# Mutating a nanobody against a Chloroflexota methyltransferase

The target was a class I SAM-dependent methyltransferase from a Chloroflexota bacterium.

Target sequence, possibly a single domain of the protein: MAVRARAYSRAIIDIGAGDGRYPLHVARTCPDTFAIALEPSLDAVRDAARSLTRRPLSNVALLISSVEAATLDGMADEATIHFPWGTLLAAVLGERADVLSAVARQLKPSAPLRILVSAVDRDGRTPLSVASLEELRGPYADAGLDIREIRAASRADVEGARSSWGKRLDAGRTRPGFVIRCVRRGDEAASVLASGGPDERSRTSHR

Starting nanobody, numbered sequentially along the chain: QVQLQESGGGLVQAGGSLRLSCAASGNPFDRILMGWYRQAPGKEREFVAAIFSDGETDYADSVKGRFTISRDNAKNTVYLQMNSLKPEDTAVYYCASAFANYWGQGTQVTVSS

Here is the predicted structure of the unmutated complex.
């Protein structure tokens, strides 16, 4: 995996890639980016796998694994989590510190993690809000992730993801969504946080 | 990190059979989907057959009913049984890990009329 990725200017990991539409879109539109679909369910990615068997792309890999079992340590220049459910949702919501730490391990120091999350009533959860998500800063910091932005997802965020996830927009699915942008802590950023130095994190003080 | 080595190629008369083997080593995640491809002189490499780790298979139309892909996960080996061979099956046959895009060095199959 790492040897293949070195042939490209950057590598991205889509964690919980589902049917693989996002990483396939990245690979097709960004030929200088190596895209990894990280998905534990073979059934979820089977059609993408069959397509790649018939027409291989050099800059994409489908990796059948959970994030906690993945051996991609420090490989990603960027990672994404799009509309997680189950264990990955629990991790994003601070309920599985071990899984959230595994997410952080996939990133290079200071590399961004972008999360698009919605949690609706199917699992008995209280509806999400910016205010409820602000409570996740502590759990994320403990996992080595500095939250830089929490906001409601705009139509542009969802439609931009539509070019990456056209299935959700084309199907007419609209859900309340939230963006969490964070970075993996670097050694210097961790020292600043521990010492109480300048706060480099952006905050949405109006929420 | 996956290494692939094909064997079992050779010269065979039309209507005959051959069995190709592909020994795979390395990270098991790279072996979730294994495949066979072939390239005849002056032609592009083409898909022949694929097998998932759960045993599901896919075949090119030109080989359906004549070729059978199988795998032995305990031995980390993939096989291609080629029956009713035709001169147009003459090619270098490559084993590949489709997810990780690793290729073997190839084995020559020559079918004489």
């Amino acid at each position: 995996m790492a040897v293949r990725a070195r042939a490209y200017s950057r590598a991205i990991i889509d964690i919980g890639a589902g049917d693989g539409r996002y990483p396939l879109h990245v690979a097709r539109t960004c030929p200088d980016t190596f895209a990894i679909a990280l998905e534990p369910s073979l059934d979820a990615v089977r059609d993408a796998a069959r397509s790649l068997t018939r027409r291989p792309l050099s800059n994409v890999a489908l990796l059948i694994s959970s994030v906690e079992a993945a051996t991609l340590d420090g490989m990603a220049d960027e990672a994404t989590i799009h509309f997680p459910w189950g264990t990955l949702l629990a991790a994003v919501l601070g309920e599985r510190a071990d899984v959230l730490s595994a997410v952080a391990r996939q990133l290079k120091p200071s590399a961004p993690l972008r999360i698009l999350v919605s949690a609706v009533d199917r699992d008995g959860r209280t509806p999400l809000s910016v205010a409820s998500l602000e409570e996740l800063r502590g759990p994320y910091a403990d996992a080595g992730l500095d939250i830089r932005e929490i906001r409601a997802a705009s139509r542009a965020d969802v439609e931009g993801a539509r070019s990456s996830w056209g299935k959700r927009l084309d199907a007419g699915r609209t859900r309340p969504g939230f963006v969490i942008r964070c970075v993996r802590r670097g050694d210097e950023a961790a020292s600043v946080l521990a010492s109480g130095g300048p706060d480099e994190r952006s905050r949405t003080s109006h929420r | 990190q996956v290494q692939l080595q094909e064997s079992g190629g050779g010269l065979v008369q039309a209507g005959g059979s051959l069995r190709l083997s592909c020994a795979a080593s390395g990270n098991p995640f790279d072996r979730i989907l294994m495949g066979w491809y072939r390239q005849a002189p002056g032609k592009e490499r083409e898909f022949v057959a694929a097998i998932f780790s759960d045993g599901e298979t896919d075949y090119a139309d030109s080989v359906k009913g004549r070729f059978t892909i199988s795998r032995d996960n305990a031995k980390n080996t993939v096989y291609l049984q080629m029956n009713s061979l035709k001169p147009e099956d003459t090619a270098v046959y490559y084993c590949a890990s489709a997810f990780a895009n690793y290729w073997g060095q190839g084995t020559q199959v020559t079918v004489s009329s």

None of these binders was made or tested, so every structure and outcome is a computed prediction.

## Trial 1: p.Asp30Val and p.Glu56Asp

Introducing p.Asp30Val in CDR1 and p.Glu56Asp in CDR2 gave a binder predicted to be on par with the starting sequence, which remained the working design.

Binder position 30 had no steady contact as either aspartate or valine. At position 56, the shorter aspartate kept the salt bridges to target Arg46 and Arg50 but stopped packing against Arg46, and binder Phe29 came away from target Leu63. Negative charge beside these helical arginines may have mattered more than side-chain length.

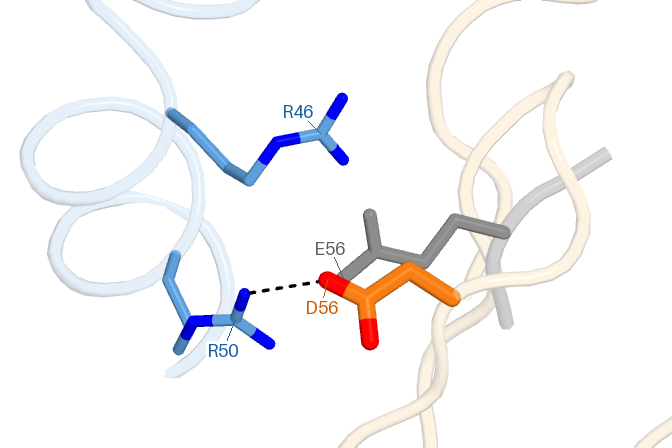
The p.Glu56Asp site, with the old side chain in gray, the new one in orange, and target Arg46 and Arg50 in blue. Throughout, dashed lines are the polar contacts of just the one model drawn; a bond that most other predictions lack is treated as absent in the text.

## Trial 2: p.Asn27Tyr

With p.Asn27Tyr in CDR1, the binder ranked alongside the working design in the predictions, and the mutation was not kept.

Neither side chain engaged the target steadily, so the aromatic ring apparently had little to work with. Elsewhere, binder Phe52 gained packing against target Arg50, while binder Phe29, Ile32 and Leu33 lost packing against target Leu63, Ile64 and Thr53, respectively.

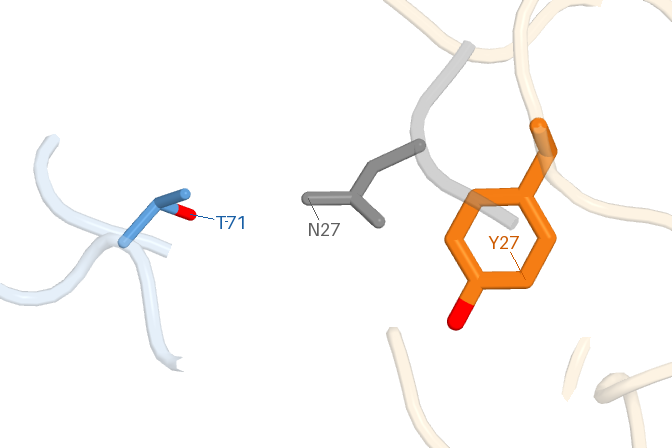
The p.Asn27Tyr site with target Thr71.

## Trial 3: p.Phe99Val

Following p.Phe99Val in CDR3, predicted affinity rose far above that of the working design, and this variant took its place.

Binder Phe99 had packed against target Ala49 and Leu62, with a hydrogen bond from its backbone to target Arg4. Valine kept that packing and formed a backbone-to-backbone hydrogen bond with Leu62, which lies in a strand. Binder Asn101 took over the bond to Arg4, and binder Ala98 settled against target Pro56. The smaller, beta-branched side chain probably let the loop fit more closely between the target's helix and strand.

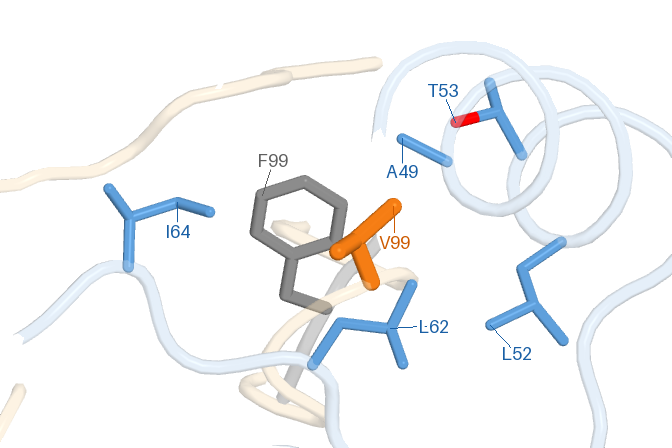
The p.Phe99Val site among target Ala49, Leu52, Thr53, Leu62 and Ile64.

## Trial 4: p.Ala100Gly

After p.Ala100Gly in CDR3, the target was expected to be bound worse than by the working design, so alanine stayed.

Binder Ala100 had only grazed target Met1 and the strand from Ala61 to Leu63, and glycine made no steady contact. Its neighbors, however, lost their recent gains: Ala98's packing against target Pro56, Val99's bond to target Leu62 and Asn101's bond to target Arg4. Glycine frees the backbone, which in this sequence may have unsettled the loop.

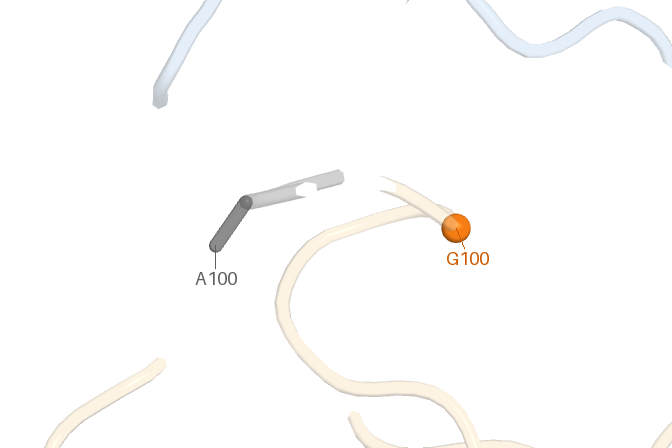
The p.Ala100Gly site, with the old binder laid onto the new pose and no target residue near enough to draw.

## Trial 5: p.Ser53Thr and p.Ala100Gly

Carrying p.Ser53Thr in CDR2 and p.Ala100Gly in CDR3, the modelled complex appeared less stable than that of the working design. Neither mutation was kept.

Binder position 53 only brushed target Leu42, before and after. Gly100 found a backbone hydrogen bond to target Arg4, but binder Val99 lost its bond to target Leu62 and its packing against Ala49. The resemblance to trial 4 suggested that glycine was responsible.

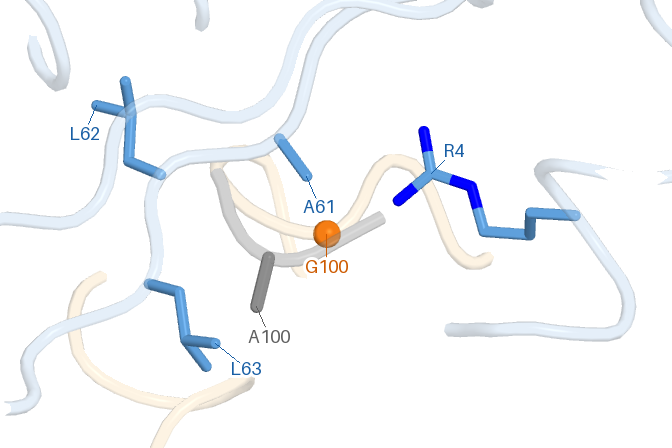
The p.Ala100Gly site with target Arg4, Ala61, Leu62 and Leu63.

## Trial 6: p.Asn101Phe

Predicted binding by the CDR3 variant p.Asn101Phe trailed far behind that of the working design, and it was discarded.

Binder Asn101 had hydrogen-bonded to the target backbone at Ser58 and Val60, and through its own backbone to Arg4. Phenylalanine retained only the packing against Arg4. A phenyl ring cannot replace an amide's hydrogen bonds, which likely explained much of the loss.

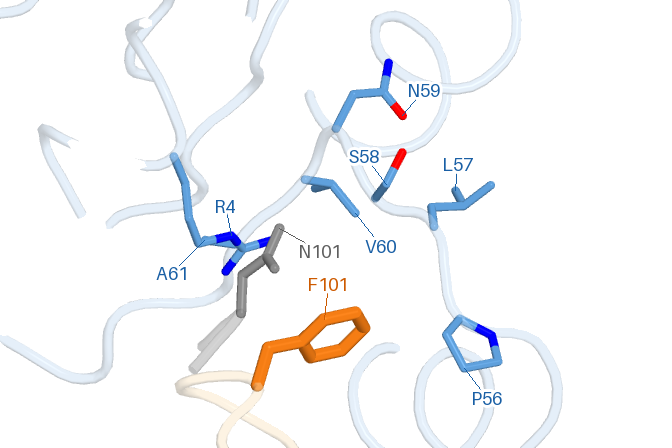
The p.Asn101Phe site with target Arg4 and the stretch from Pro56 to Ala61.

## Trial 7: p.Ala98Ile

Placing p.Ala98Ile in CDR3 produced a poorer predicted binder than the working design, which stayed unchanged.

Alanine had rested against target Pro56, whereas isoleucine reached Leu52 and Thr53 on the target helix. Meanwhile, binder Val99 lost its packing against target Ala49, as did binder Phe52 against target Arg50. The loop, as it then stood, may have been unable to take the extra bulk without disturbing other contacts.

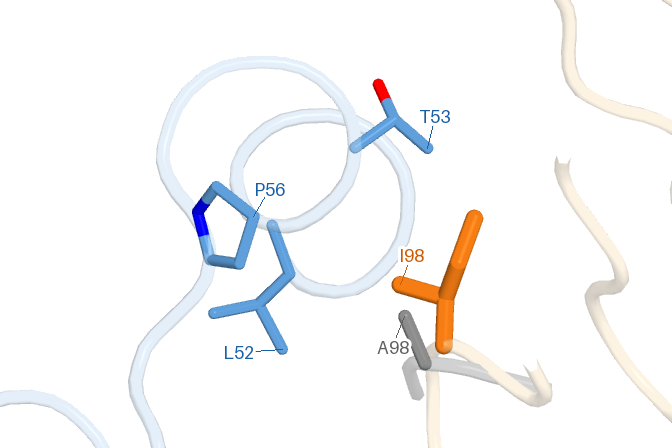
The p.Ala98Ile site with target Leu52, Thr53 and Pro56.

## Trial 8: p.Val99Phe and p.Ala100Met

With p.Val99Phe and p.Ala100Met in CDR3, the binder's predicted rank fell below the working design, and both were dropped.

The restored phenylalanine touched target Leu62 but lacked valine's backbone bond to it and packing against target Ala49. Methionine added packing against target Met1 and a backbone bond to Arg4. The result fitted the preference for valine seen in trial 3, although methionine's own effect could not be separated.

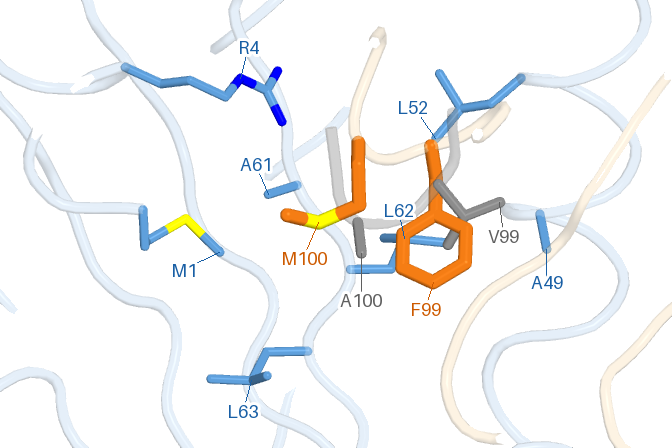
The p.Val99Phe and p.Ala100Met sites with target residues including Met1, Arg4, Ala49 and Leu62.

## Trial 9: p.Ser53Thr

Following p.Ser53Thr alone in CDR2, computed affinity held at about the level of the working design, which kept its serine.

The faint contact with target Leu42 faded, and no other contact changed. This supported the idea that threonine had been a bystander in trial 5.

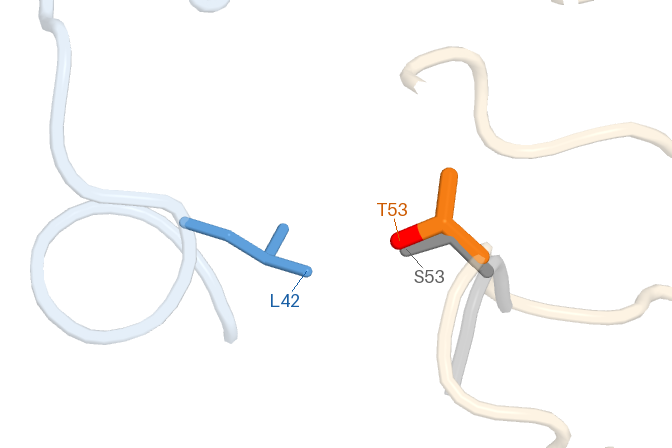
The p.Ser53Thr site with target Leu42.

## Trial 10: p.Asp58Asn

After p.Asp58Asn in CDR2, the target was predicted to be bound far worse than by the working design, so aspartate stayed.

Binder Asp58 had formed a salt bridge with target Arg54, whereas asparagine only skimmed Arg50 and Arg54. Binder Tyr59 also lost its backbone hydrogen bond to Arg54. Because aspartate and asparagine are almost the same size, the missing charge was the likeliest cause.

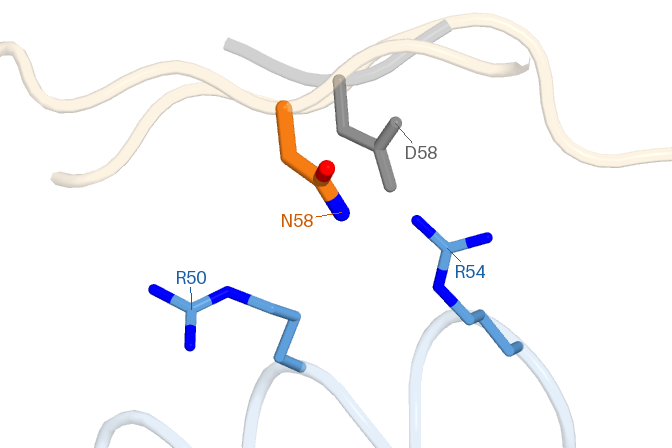
The p.Asp58Asn site with target Arg50 and Arg54.

## Trial 11: p.Asp58Tyr and p.Val99Ile

Carrying p.Asp58Tyr in CDR2 and p.Val99Ile in CDR3, the complex was predicted to be far less stable than that of the working design. Both were rejected.

No reliable binding pose emerged, so the new contacts were unknown. Tyrosine removed the charge that had paired with target Arg54, a plausible liability after trial 10, but the larger side chain at binder position 99 could also have contributed.

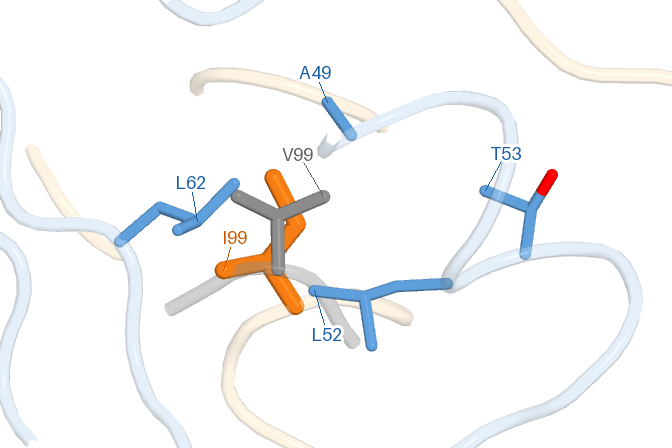
The p.Val99Ile site with target Ala49, Leu52, Thr53 and Leu62.

## Trial 12: p.Ala50His

Modelled binding by the CDR2 variant p.Ala50His fell far short of the working design, and alanine was retained.

Binder Ala50 had lightly touched target Thr53, while histidine packed against target Arg50. Some contacts appeared elsewhere, but the binder's framework residues Tyr37 and Phe47 lost their packing against target Pro56 and Thr53, respectively. The bulky ring may have propped this part of the binder away from the target.

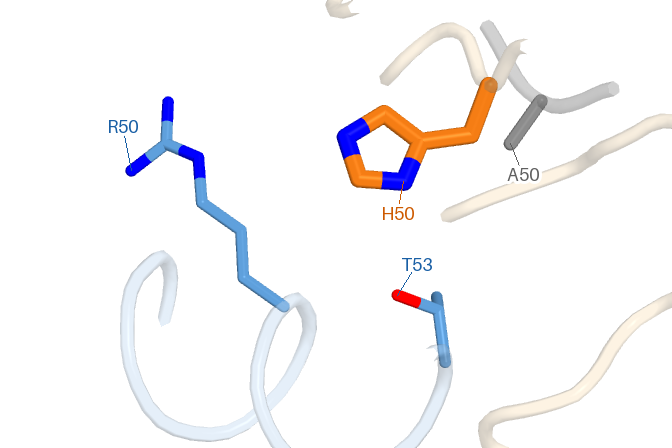
The p.Ala50His site with target Arg50 and Thr53.

## Trial 13: p.Asp30Asn

Introducing p.Asp30Asn in CDR1 left the binder on par with the working design in the predictions, and it was not adopted.

Neither residue had a steady partner on the target. The same substitution had been costly at binder position 58, suggesting that a charge mattered chiefly where it was paired.

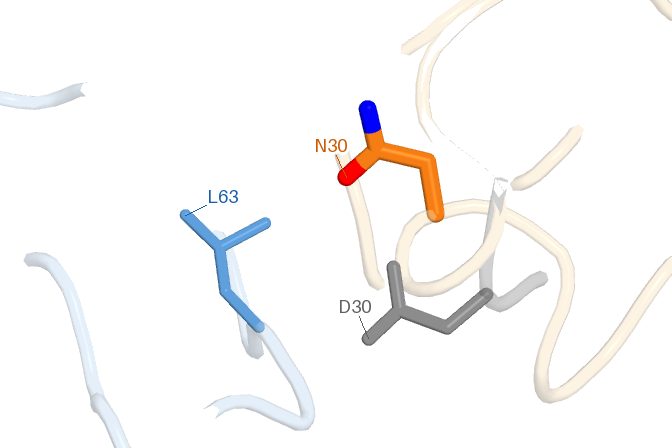
The p.Asp30Asn site with target Leu63, the old binder laid onto the new pose.

## Trial 14: p.Ala98Ile and p.Ala100Gly

With p.Ala98Ile and p.Ala100Gly together in CDR3, the binder ranked above the working design in predicted binding, and both were carried forward.

Binder Ile98 again traded target Pro56 for Leu52 and Thr53. This time Gly100 formed a backbone-to-backbone hydrogen bond with Leu57 in a target loop, although binder Val99 gave up its bond to target Leu62 and its packing against Ala49.

Each mutation had been unfavorable alone, so the gain belonged to the pair. Glycine's flexibility may have let the loop accommodate isoleucine, while isoleucine anchored an otherwise looser loop.

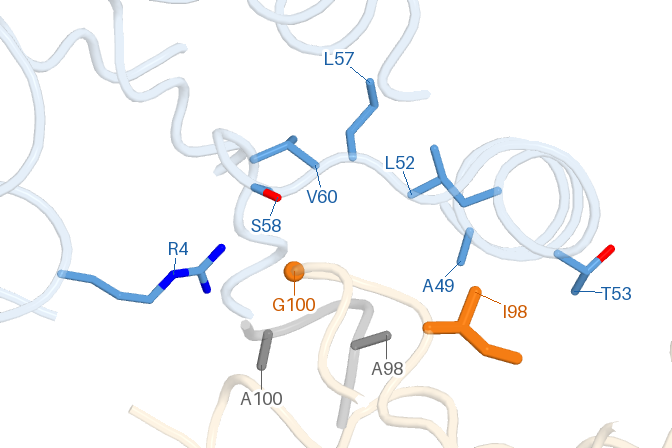
The p.Ala98Ile and p.Ala100Gly sites with target residues including Leu52, Thr53 and Leu57.

## Trial 15: p.Leu33Tyr and p.Ile98Thr

Following p.Leu33Tyr in CDR1 and p.Ile98Thr in CDR3, predicted affinity dropped steeply relative to the new working design. Neither was kept.

Tyrosine packed against target Ala49 as leucine had, but binder Phe52 lost its own contact there. Threonine replaced isoleucine's packing against target Leu52 and Thr53 with a hydrogen bond to Thr53. Crowding near Ala49, the loss of a hydrophobic anchor, or both could have been responsible.

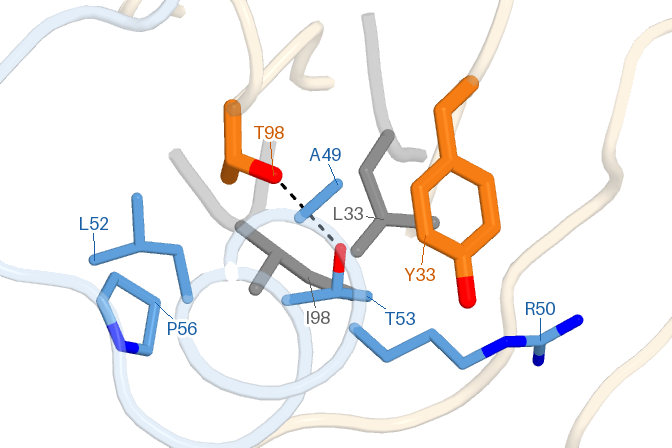
The p.Leu33Tyr and p.Ile98Thr sites with target Ala49, Arg50, Leu52, Thr53 and Pro56.

## Trial 16: p.Tyr102Phe

After p.Tyr102Phe in CDR3, the target was expected to be bound better than by the working design, and the mutation was adopted.

Binder Tyr102 had both packed against and hydrogen-bonded to target Arg4. Phenylalanine kept only the packing, while neighboring Asn101 gained a backbone-to-backbone bond with target Leu57. Removing the hydroxyl perhaps freed CDR3 to sit better along the target loop.

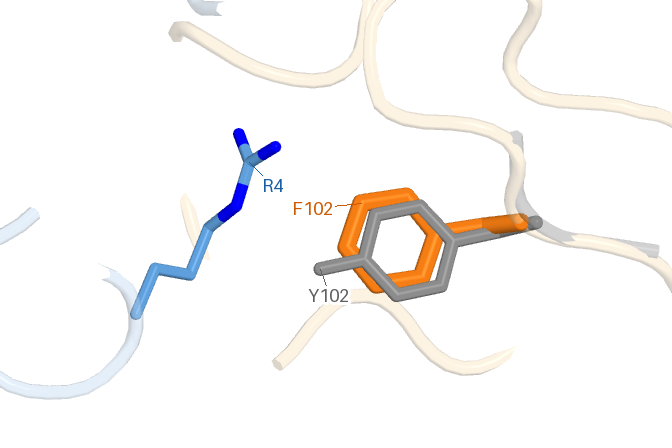
The p.Tyr102Phe site with target Arg4.

## Trial 17: p.Phe52Tyr

Carrying p.Phe52Tyr in CDR2, the modelled complex appeared much less stable than that of the working design, so phenylalanine stayed.

Binder Phe52 had lain across target Arg46, Ala49 and Arg50, but tyrosine packed only against Arg46. This snug patch of helix probably had no good place for an added polar hydroxyl.

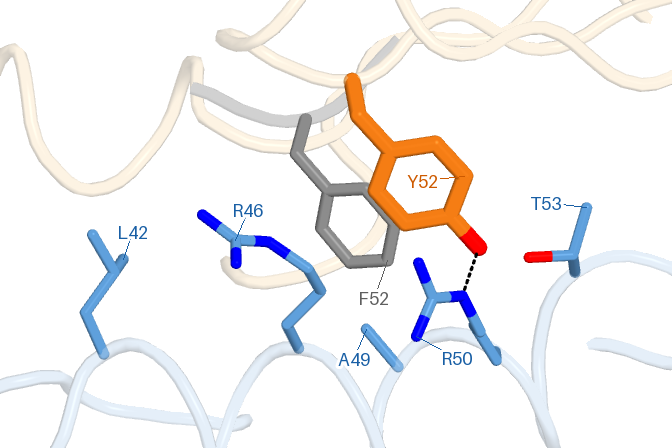
The p.Phe52Tyr site with target Leu42, Arg46, Ala49, Arg50 and Thr53.

## The final design

The best design came from trial 16 and carried p.Ala98Ile, p.Phe99Val, p.Ala100Gly and p.Tyr102Phe. It was predicted to bind far better than the starting nanobody, with a confidently modelled interface.

Final sequence: QVQLQESGGGLVQAGGSLRLSCAASGNPFDRILMGWYRQAPGKEREFVAAIFSDGETDYADSVKGRFTISRDNAKNTVYLQMNSLKPEDTAVYYCASIVGNFWGQGTQVTVSS

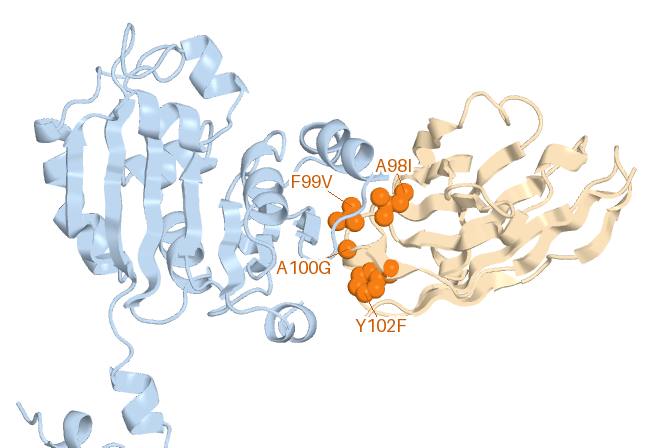
The whole final complex, with the target in pale blue, the binder in pale orange and the side chains that differ from the start as orange spheres.

## What this target wants from a binder

Along the target's arginine-rich helix, the predictions favored an acidic CDR2. In the final model, binder Asp54 paired with target Arg46, Glu56 with Arg46 and Arg50, and Asp58 with Arg50 instead of its earlier partner, target Arg54. Binder position 56 tolerated either acid. Beside these charges, the preferred binder residues were phenylalanine at 52 and a small alanine at 50, with Leu33 against target Ala49 and framework Tyr37 and Phe47 holding target Thr53.

In CDR3, the predictions favored a compact valine at 99 against target Leu52 and the Val60 to Leu62 strand. Hydrophobic isoleucine at binder position 98 and glycine at 100 helped only together. Binder Asn101 supplied hydrogen bonds to target Leu57 and Ser58, and phenylalanine at 102 was preferred to tyrosine beside target Arg4.

The predictions argued against neutralizing binder Asp58, putting histidine at 50, adding a hydroxyl at 52, placing phenylalanine at 99 or 101, or combining tyrosine at 33 with threonine at 98. The mutations tried at binder positions 27, 30 and 53 made little difference, although Asp30 formed a salt bridge with target Arg4 in the final model and may be less free to change there.